Student: The target is peptide methionine sulfoxide reductase from Jannaschia.

Target sequence: MTSARAEAVAAALARLPLGAFRGRSQGRDWLVVRSTFAGGASEKLVARSLDGTGYVSLNLYRLEAGPRLKPCEMPAQRVADFLADLTVPGPPPVTRDGARSPRGRR

Starting minibinder: DDNYIIEIKINGGEFVLEGPKEISVNKLVKIIKKNIPDVKIIVEKQPYSDDYSLEIKSKESAKETKKKIKKIVKKLKKELEEKRKKNQ

Modelled complex:
């Protein structure tokens, strides 16, 4: 694993919610679960596309020498590409008459 | 190529440790039990990876047990490094 790729993954993970959440990546919708151990020294992310066709899994460790990315039986670049394209919906805007943005689908 | 990672929980305290790839996790556990009497250790392989979790119950505090485990692993890594130099 290269240190630049591992650092990009570490930064991307740090911006995600803990626990289970929905996200969008690579043109698909995903259920994503992010968990940590030892105050974040170990992180795990597992994602499954809602259409059943996609699966991403990785561990990331924050060691003295820097982050170490360990993809789970897949290429490290697949994990990095997934996270680079992953977006998480923000909370809906607060309005007096409704919860939805008037723009519709994005 | 890389050392394996072990997530360790001792009496509720959590930390992460690198285990040397030349020593299986089962052999490492045997060495820990030999050097720290009365610990109970449960080994679990992490899903979807080659890494491990250990759950350890120890009569000593988590801090003291962690210190002893780190010392054991440091000694093992030093011995393995000396062996590699002799084989070069």
């Amino acid at each position: 694993m290269t240190s630049a790729r591992a650092e990009a993954v570490a930064a991307a993970l740090a911006r995600l919610p803990l626990g289970a959440f929905r996200g969008r990546s690579q043109g698909r919708d995903w259920l994503v679960v992010r968990s940590t151990f030892a105050g974040g020294a170990s992180e795990k992310l597992v994602a499954r596309s809602l259409d059943g066709t996609g699966y991403v899994s990785l561990n990331l460790y924050r060691l003295e020498a820097g982050p170490r990315l360990k993809p789970c039986e897949m290429p490290a670049q697949r994990v990095a590409d997934f996270l680079a394209d992953l977006t998480v919906p923000g909370p809906p805007p607060v309005t007096r008459d409704g919860a939805r943005s008037p723009r519709g689908r994005r | 190529d890389d050392n394996y990672i072990i997530e360790i929980k001792i009496n509720g305290g959590e930390f992460v440790l690198e285990g040397p790839k030349e020593i299986s996790v089962n052999k490492l556990v045997k060495i820990i039990k030999k050097n720290i009497p009365d610990v109970k250790i449960i080994v679990e392989k992490q899903p979807y990876s080659d890494d491990y979790s250990l759950e350890i119950k120890s009569k000593e505090s988590a801090k003291e047990t962690k210190k002893k485990i780190k010392k054991i692993v440091k000694k093992l890594k030093k011995e393995l490094e000396e062996k590699r130099k002799k084989n070069q």

Tutor: Every structure here is predicted, and every effect on binding comes from a computed interface score rather than an experiment.

Student: What happens on mutating the binder's glutamate 14 to tyrosine?

Tutor: The design scores far below the starting sequence. Glu14, on the second strand, lies against the target's Phe37 and Ala38 and hydrogen bonds to the Ala38 backbone. With tyrosine, the binder has no reliable predicted placement, perhaps because the ring cannot reproduce that bond.

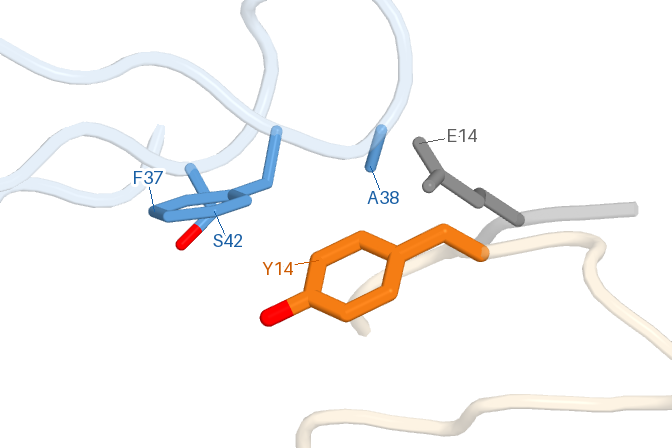
Glutamate 14 to tyrosine, with the old side chain gray, the new one orange, and the target's Phe37, Ala38 and Ser42 blue. Dashes in these pictures mark polar contacts in a single prediction; the text follows the consensus of the predictions, so the two can differ.

Student: And asparagine 3 to glutamate?

Tutor: It scores about level with the parent sequence, which stays. Either side chain in this binder loop only grazes the target's Arg68 and Lys70, and the added charge forms no salt bridge.

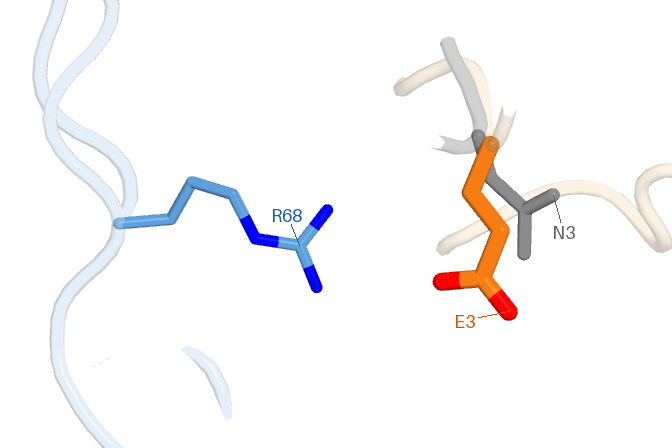
Asparagine 3 to glutamate, with the target's Arg68.

Student: What about glutamate 7 to lysine?

Tutor: That is inferior by the score. Glu7, on the binder's first strand, touches the target's Phe37 and Ser42 and hydrogen bonds to the serine. Lysine keeps only the Phe37 contact, plausibly because it cannot accept a bond from the hydroxyl. A new bond from the binder's Asn3 backbone to the target's Arg68 does not compensate.

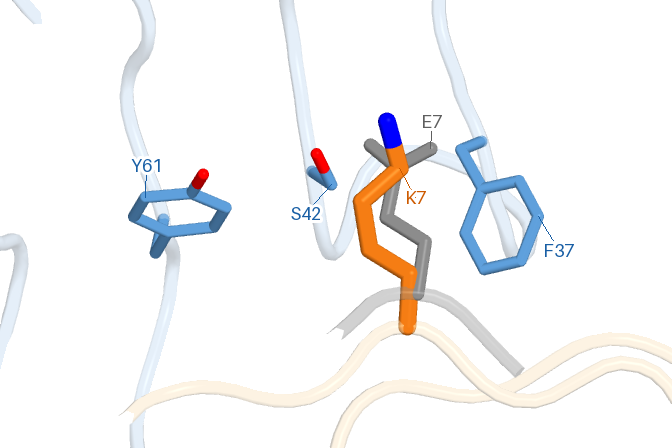
Glutamate 7 to lysine, with the target's Phe37, Ser42 and Tyr61.

Student: How does glutamate 14 to isoleucine fare?

Tutor: It scores far below the parent sequence, and the predicted docking becomes uncertain. Isoleucine's hydrocarbon side chain offers nothing to replace the hydrogen bond to the target's Ala38 backbone, which may be why.

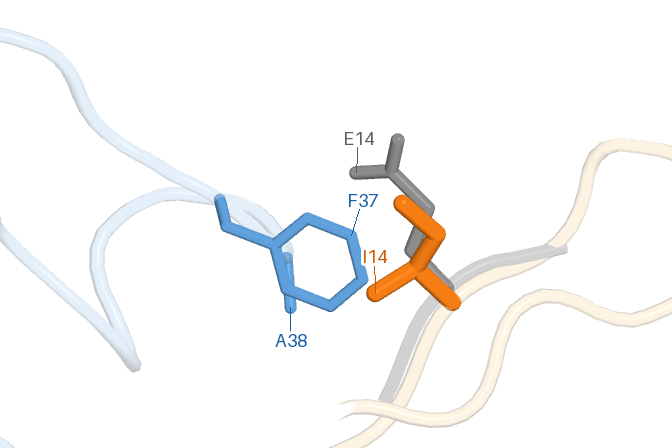
Glutamate 14 to isoleucine, laid onto the parent's pose, with the target's Phe37 and Ala38.

Student: And glutamate 14 to tryptophan?

Tutor: This too is far inferior by the score, with no dependable placement. A large ring might seem a good neighbor for the target's Phe37, but it apparently cannot stand in for the carboxylate.

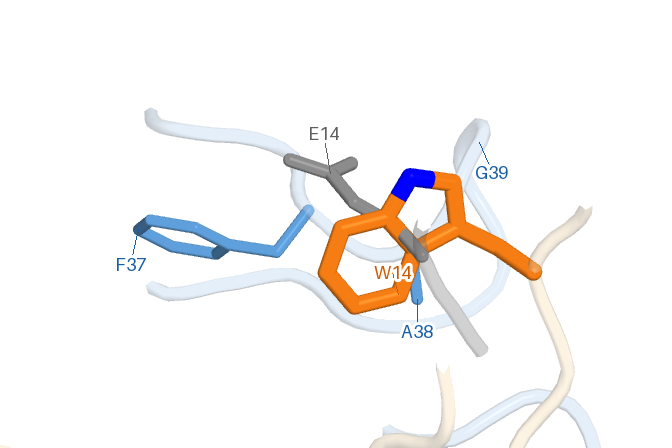
Glutamate 14 to tryptophan, with the target's Phe37, Ala38 and Gly39.

Student: What does asparagine 3 to tyrosine do?

Tutor: The design scores below the parent sequence. Tyrosine still brushes the target's Arg68, but no longer Lys70. Elsewhere, the binder's Ile5 leaves the target's Leu63, and the binder's Asp51 loses its packing and hydrogen bond with the target's Tyr61. The bulkier residue may nudge the binder out of position.

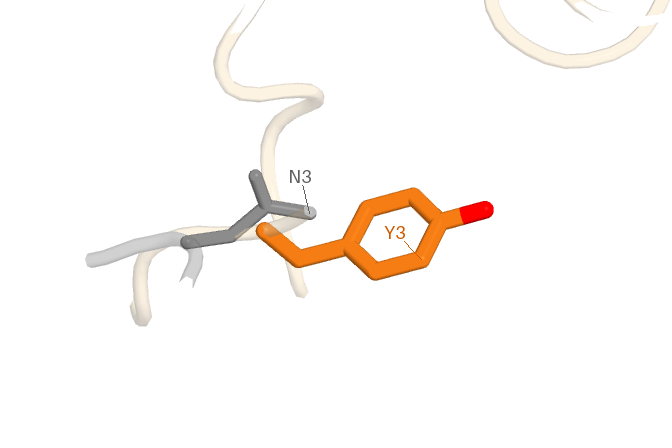
Asparagine 3 to tyrosine, with no target residue near enough to draw.

Student: What about aspartate 51 to leucine?

Tutor: By the score, it is inferior. Asp51, in a binder loop, lies against the target's Tyr61 and Lys70, hydrogen bonding to the first and forming a salt bridge with the second. Leucine retains only packing with Tyr61, suggesting that the polar interactions matter.

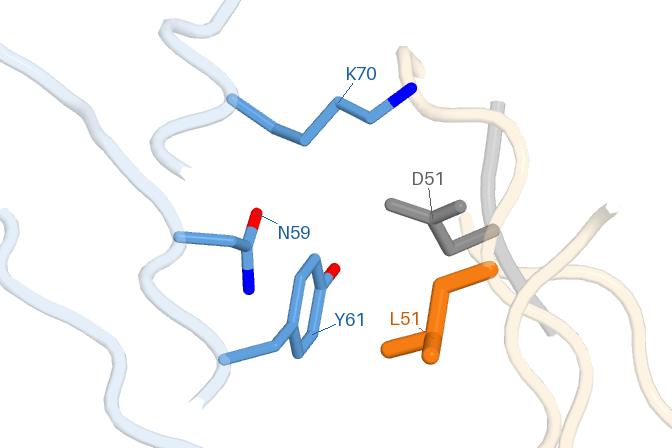
Aspartate 51 to leucine, with the target's Asn59, Tyr61 and Lys70.

Student: And tyrosine 48 to arginine?

Tutor: It scores far above the parent sequence and replaces it. Tyrosine in this binder loop hardly reaches the target's Glu73, whereas arginine rests against it and forms a salt bridge. The target's Lys44 also gains a salt bridge with the binder's Glu7 and a hydrogen bond with the binder's Gln46. The benefit could come from the loop settling closer without the ring, so the charge pair need not be the cause.

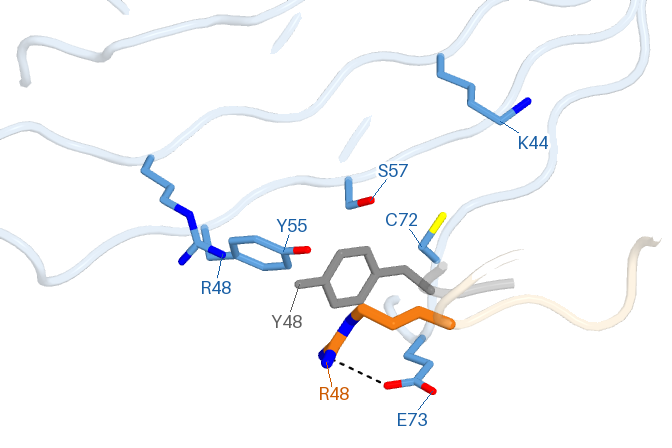
Binder tyrosine 48 to arginine, with target residues including Lys44, Tyr55, Cys72 and Glu73.

Student: With Arg48 in the binder, what does serine 49 to aspartate do?

Tutor: That design scores far below its parent. Both side chains only skim the target's Asn59, but the binder's Arg48 stops packing against the target's Glu73, and both links to the target's Lys44 disappear. Aspartate may disturb how the loop sits.

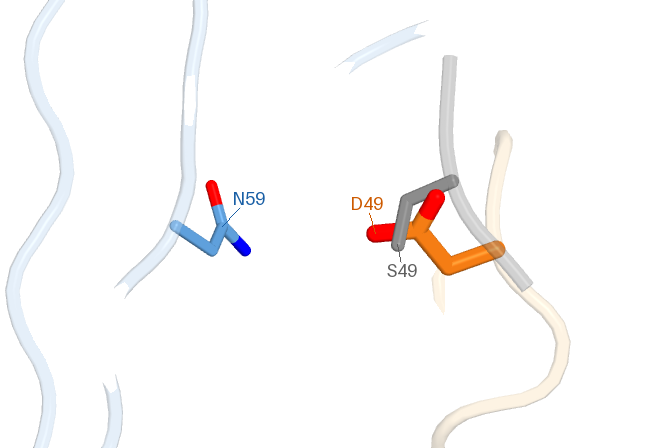
Serine 49 to aspartate, with the target's Asn59.

Student: How about glutamate 14 to aspartate?

Tutor: It is inferior by the score. Aspartate keeps the charge and still touches the target's Phe37 and Ala38, but misses the backbone hydrogen bond, probably because it is one carbon shorter. The binder's Lys9 and Val16 gain contacts with the target's Phe37 and Tyr61, respectively, while the binder's Arg48 loses its salt bridge and Asp51 its packing against that tyrosine.

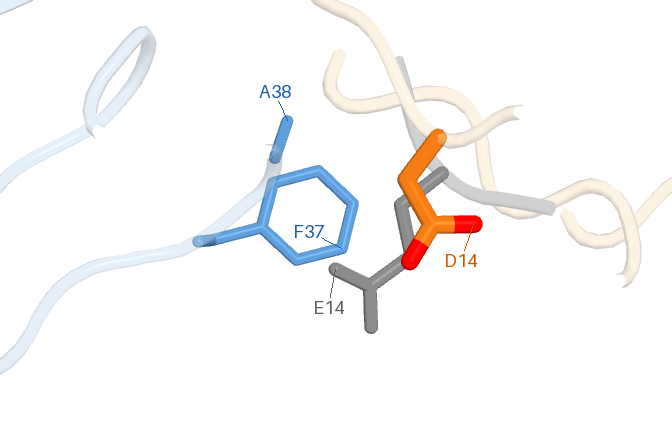
Glutamate 14 to aspartate, with the target's Phe37 and Ala38.

Student: And serine 49 to arginine?

Tutor: This scores below the parent sequence. Arginine reaches much further than serine, hydrogen bonding to the target's Asn59 and Tyr61 and lying against Asn59 and Lys70. The binder's Glu7 also picks up contact with that tyrosine, but the binder's Asp51 loses its hydrogen bond to it, and both links to the target's Lys44 go. The new contacts seem not to repay the disruption.

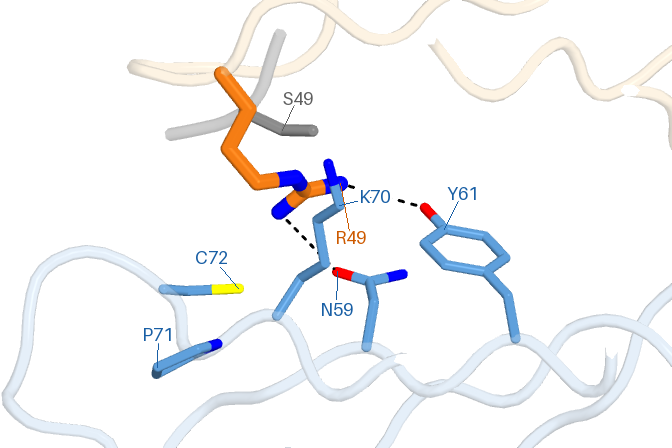
Serine 49 to arginine, with the old binder laid onto the new pose near the target's Asn59, Tyr61 and Lys70.

Student: What happens with glutamate 18 to lysine?

Tutor: The result is far inferior by the score. Glu18, on the binder's second strand, forms a salt bridge with the target's Arg68. Lysine would put two positive charges together, a likely reason that no trustworthy arrangement emerges.

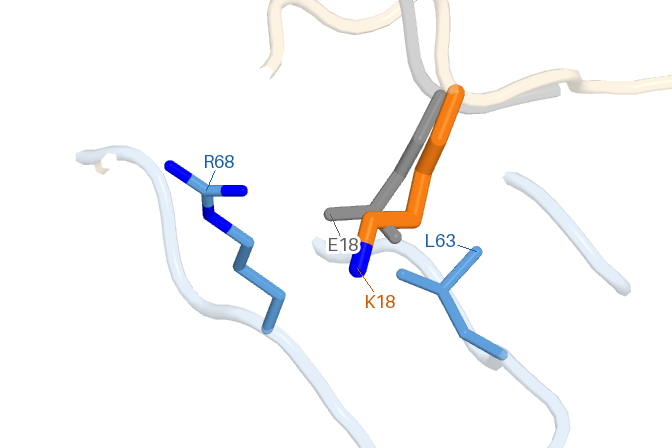
Glutamate 18 to lysine, with the target's Leu63 and Arg68.

Student: What about glutamine 46 to lysine?

Tutor: It is superior by the score and becomes the parent sequence. This binder loop residue trades its hydrogen bond to the target's Lys44 for bonds to the target's Asn59 and Tyr61, whose oxygens suit lysine's amino group. That apparently outweighs the accompanying loss of the salt bridge between the binder's Glu7 and the target's Lys44.

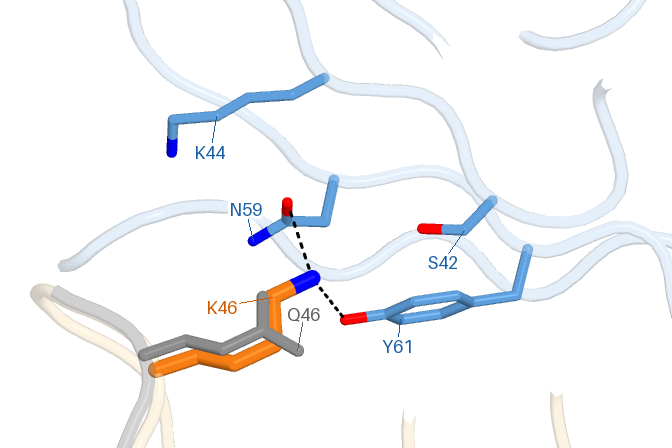
Glutamine 46 to lysine, with the target's Ser42, Lys44, Asn59 and Tyr61.

Student: The binder now carries Lys46 and Arg48. What does lysine 34 to glutamate do?

Tutor: The score is essentially unchanged, and the mutation is not kept. Neither residue on the binder's first helix contacts the target consistently. A hydrogen bond appears between the binder's Arg48 and the target's Tyr55, without evident benefit.

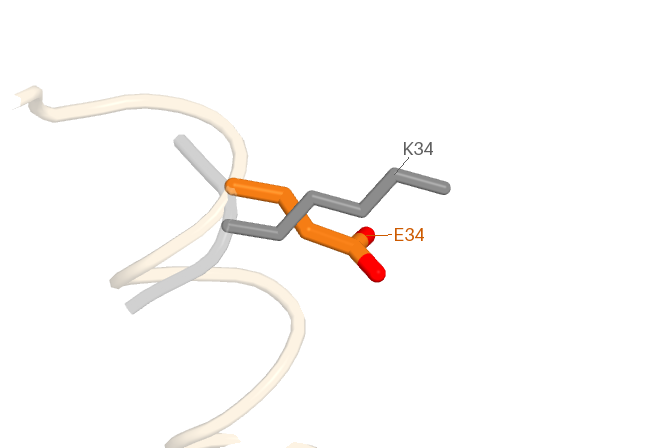
Lysine 34 to glutamate, with no target residue near enough to draw.

Student: And the binder's arginine 48 to aspartate?

Tutor: It scores roughly even with the parent sequence, so arginine stays. Arginine lies against the target's Tyr55 and Glu73 and forms a salt bridge with the latter. Aspartate still touches Glu73 but brings a like charge close to it. The contacts do not explain this tolerance, which hints that removing tyrosine may have mattered more than adding the bridge.

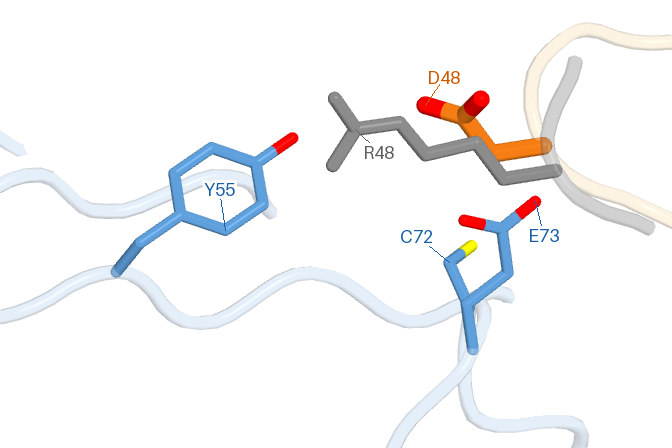
Arginine 48 to aspartate, with the target's Tyr55, Cys72 and Glu73.

Student: How does glutamate 7 to glycine fare?

Tutor: It scores far below the parent sequence, and the binder cannot be placed with confidence. Glycine removes the side chain that meets the target's Phe37 and bonds to its Ser42, and its flexibility may also weaken the strand.

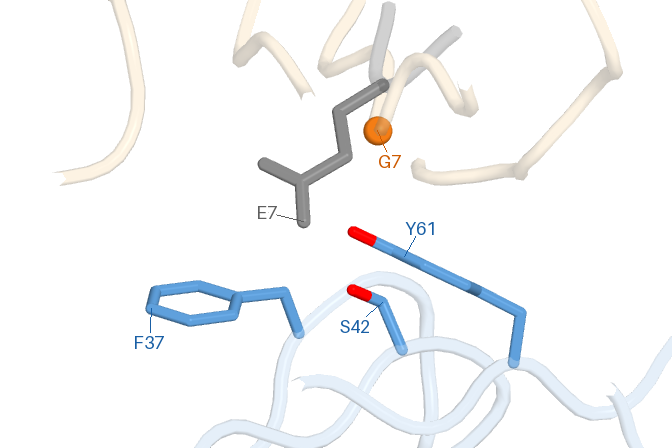
Glutamate 7 to glycine, with the target's Phe37, Ser42 and Tyr61.

Student: What about serine 53 to histidine?

Tutor: This design scores above the parent sequence and is carried forward. Serine, on the binder's fourth strand, makes no lasting target contact, while histidine reaches the target's Phe37. Its ring probably helps cover that aromatic side chain.

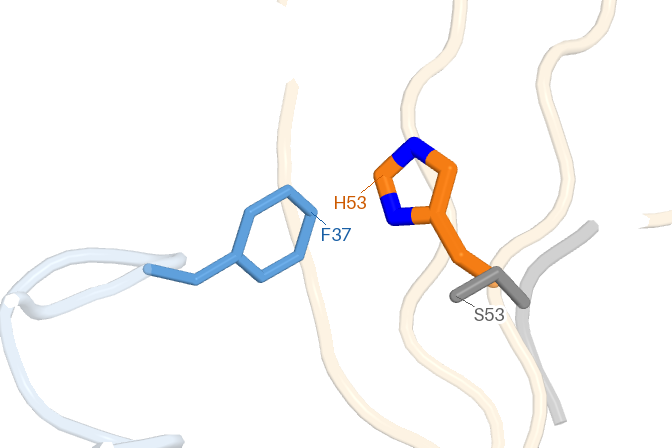
Serine 53 to histidine, with the target's Phe37.

Student: And glutamate 14 to leucine?

Tutor: By the score, it is far inferior. Leucine still touches the target's Phe37 and Ala38 but cannot make the backbone hydrogen bond. The binder's Val16 shifts from the target's Phe37 to Tyr61, and the binder's Glu7 and Ile5 lose the target's Phe37 and Leu63, respectively. The bond may therefore help align both strands.

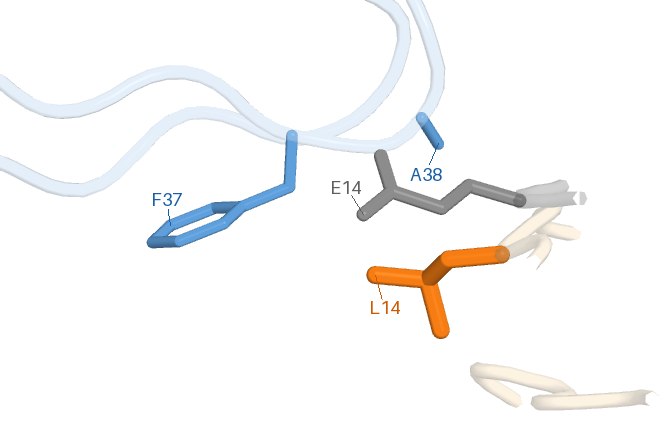
Glutamate 14 to leucine, with the target's Phe37 and Ala38.

Student: Which design is best overall?

Tutor: The one combining tyrosine 48 to arginine, glutamine 46 to lysine and serine 53 to histidine. It scores far above the start, and its interface is predicted with confidence.

Its sequence is: DDNYIIEIKINGGEFVLEGPKEISVNKLVKIIKKNIPDVKIIVEKKPRSDDYHLEIKSKESAKETKKKIKKIVKKLKKELEEKRKKNQ

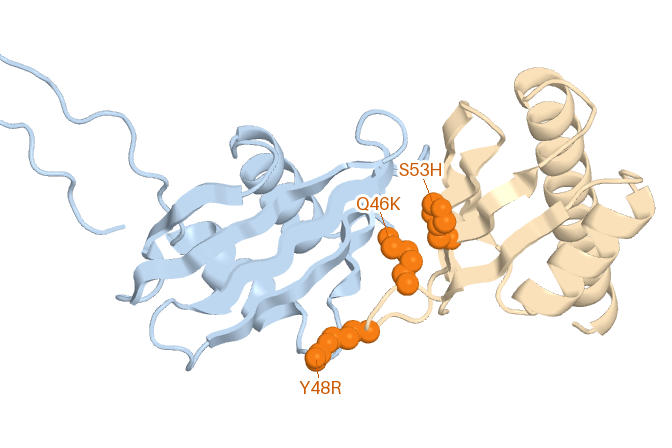
The final complex, with the target pale blue, the binder pale orange and the side chains that differ from the start as orange spheres.

Student: What does this target want from a binder?

Tutor: The predictions favor three glutamates on the binder's strands: Glu14 bonding to the target's Ala38 backbone, Glu7 to its Ser42, and Glu18 pairing with its Arg68. Position 14 appears to need both the carboxylate and its reach. They also favor surrounding the target's Phe37, here with the binder's Glu7, Lys9, Glu14, Val16 and His53, while the binder's hydrophobic Ile5 covers the target's Tyr61 and Leu63.

In the binder's loop, they favor Lys46 bonding to the target's Asn59 and Tyr61, Asp51 engaging the target's Tyr61 and Lys70, and a small serine at 49. Position 48 does much better with arginine than tyrosine, though aspartate serves about as well as arginine.

They disfavor aromatic or hydrophobic residues at binder position 14, lysine at 7 or 18, glycine at 7, leucine at 51, tyrosine at 3, and aspartate or arginine at 49. A new contact has to be weighed against what the mutation disturbs elsewhere.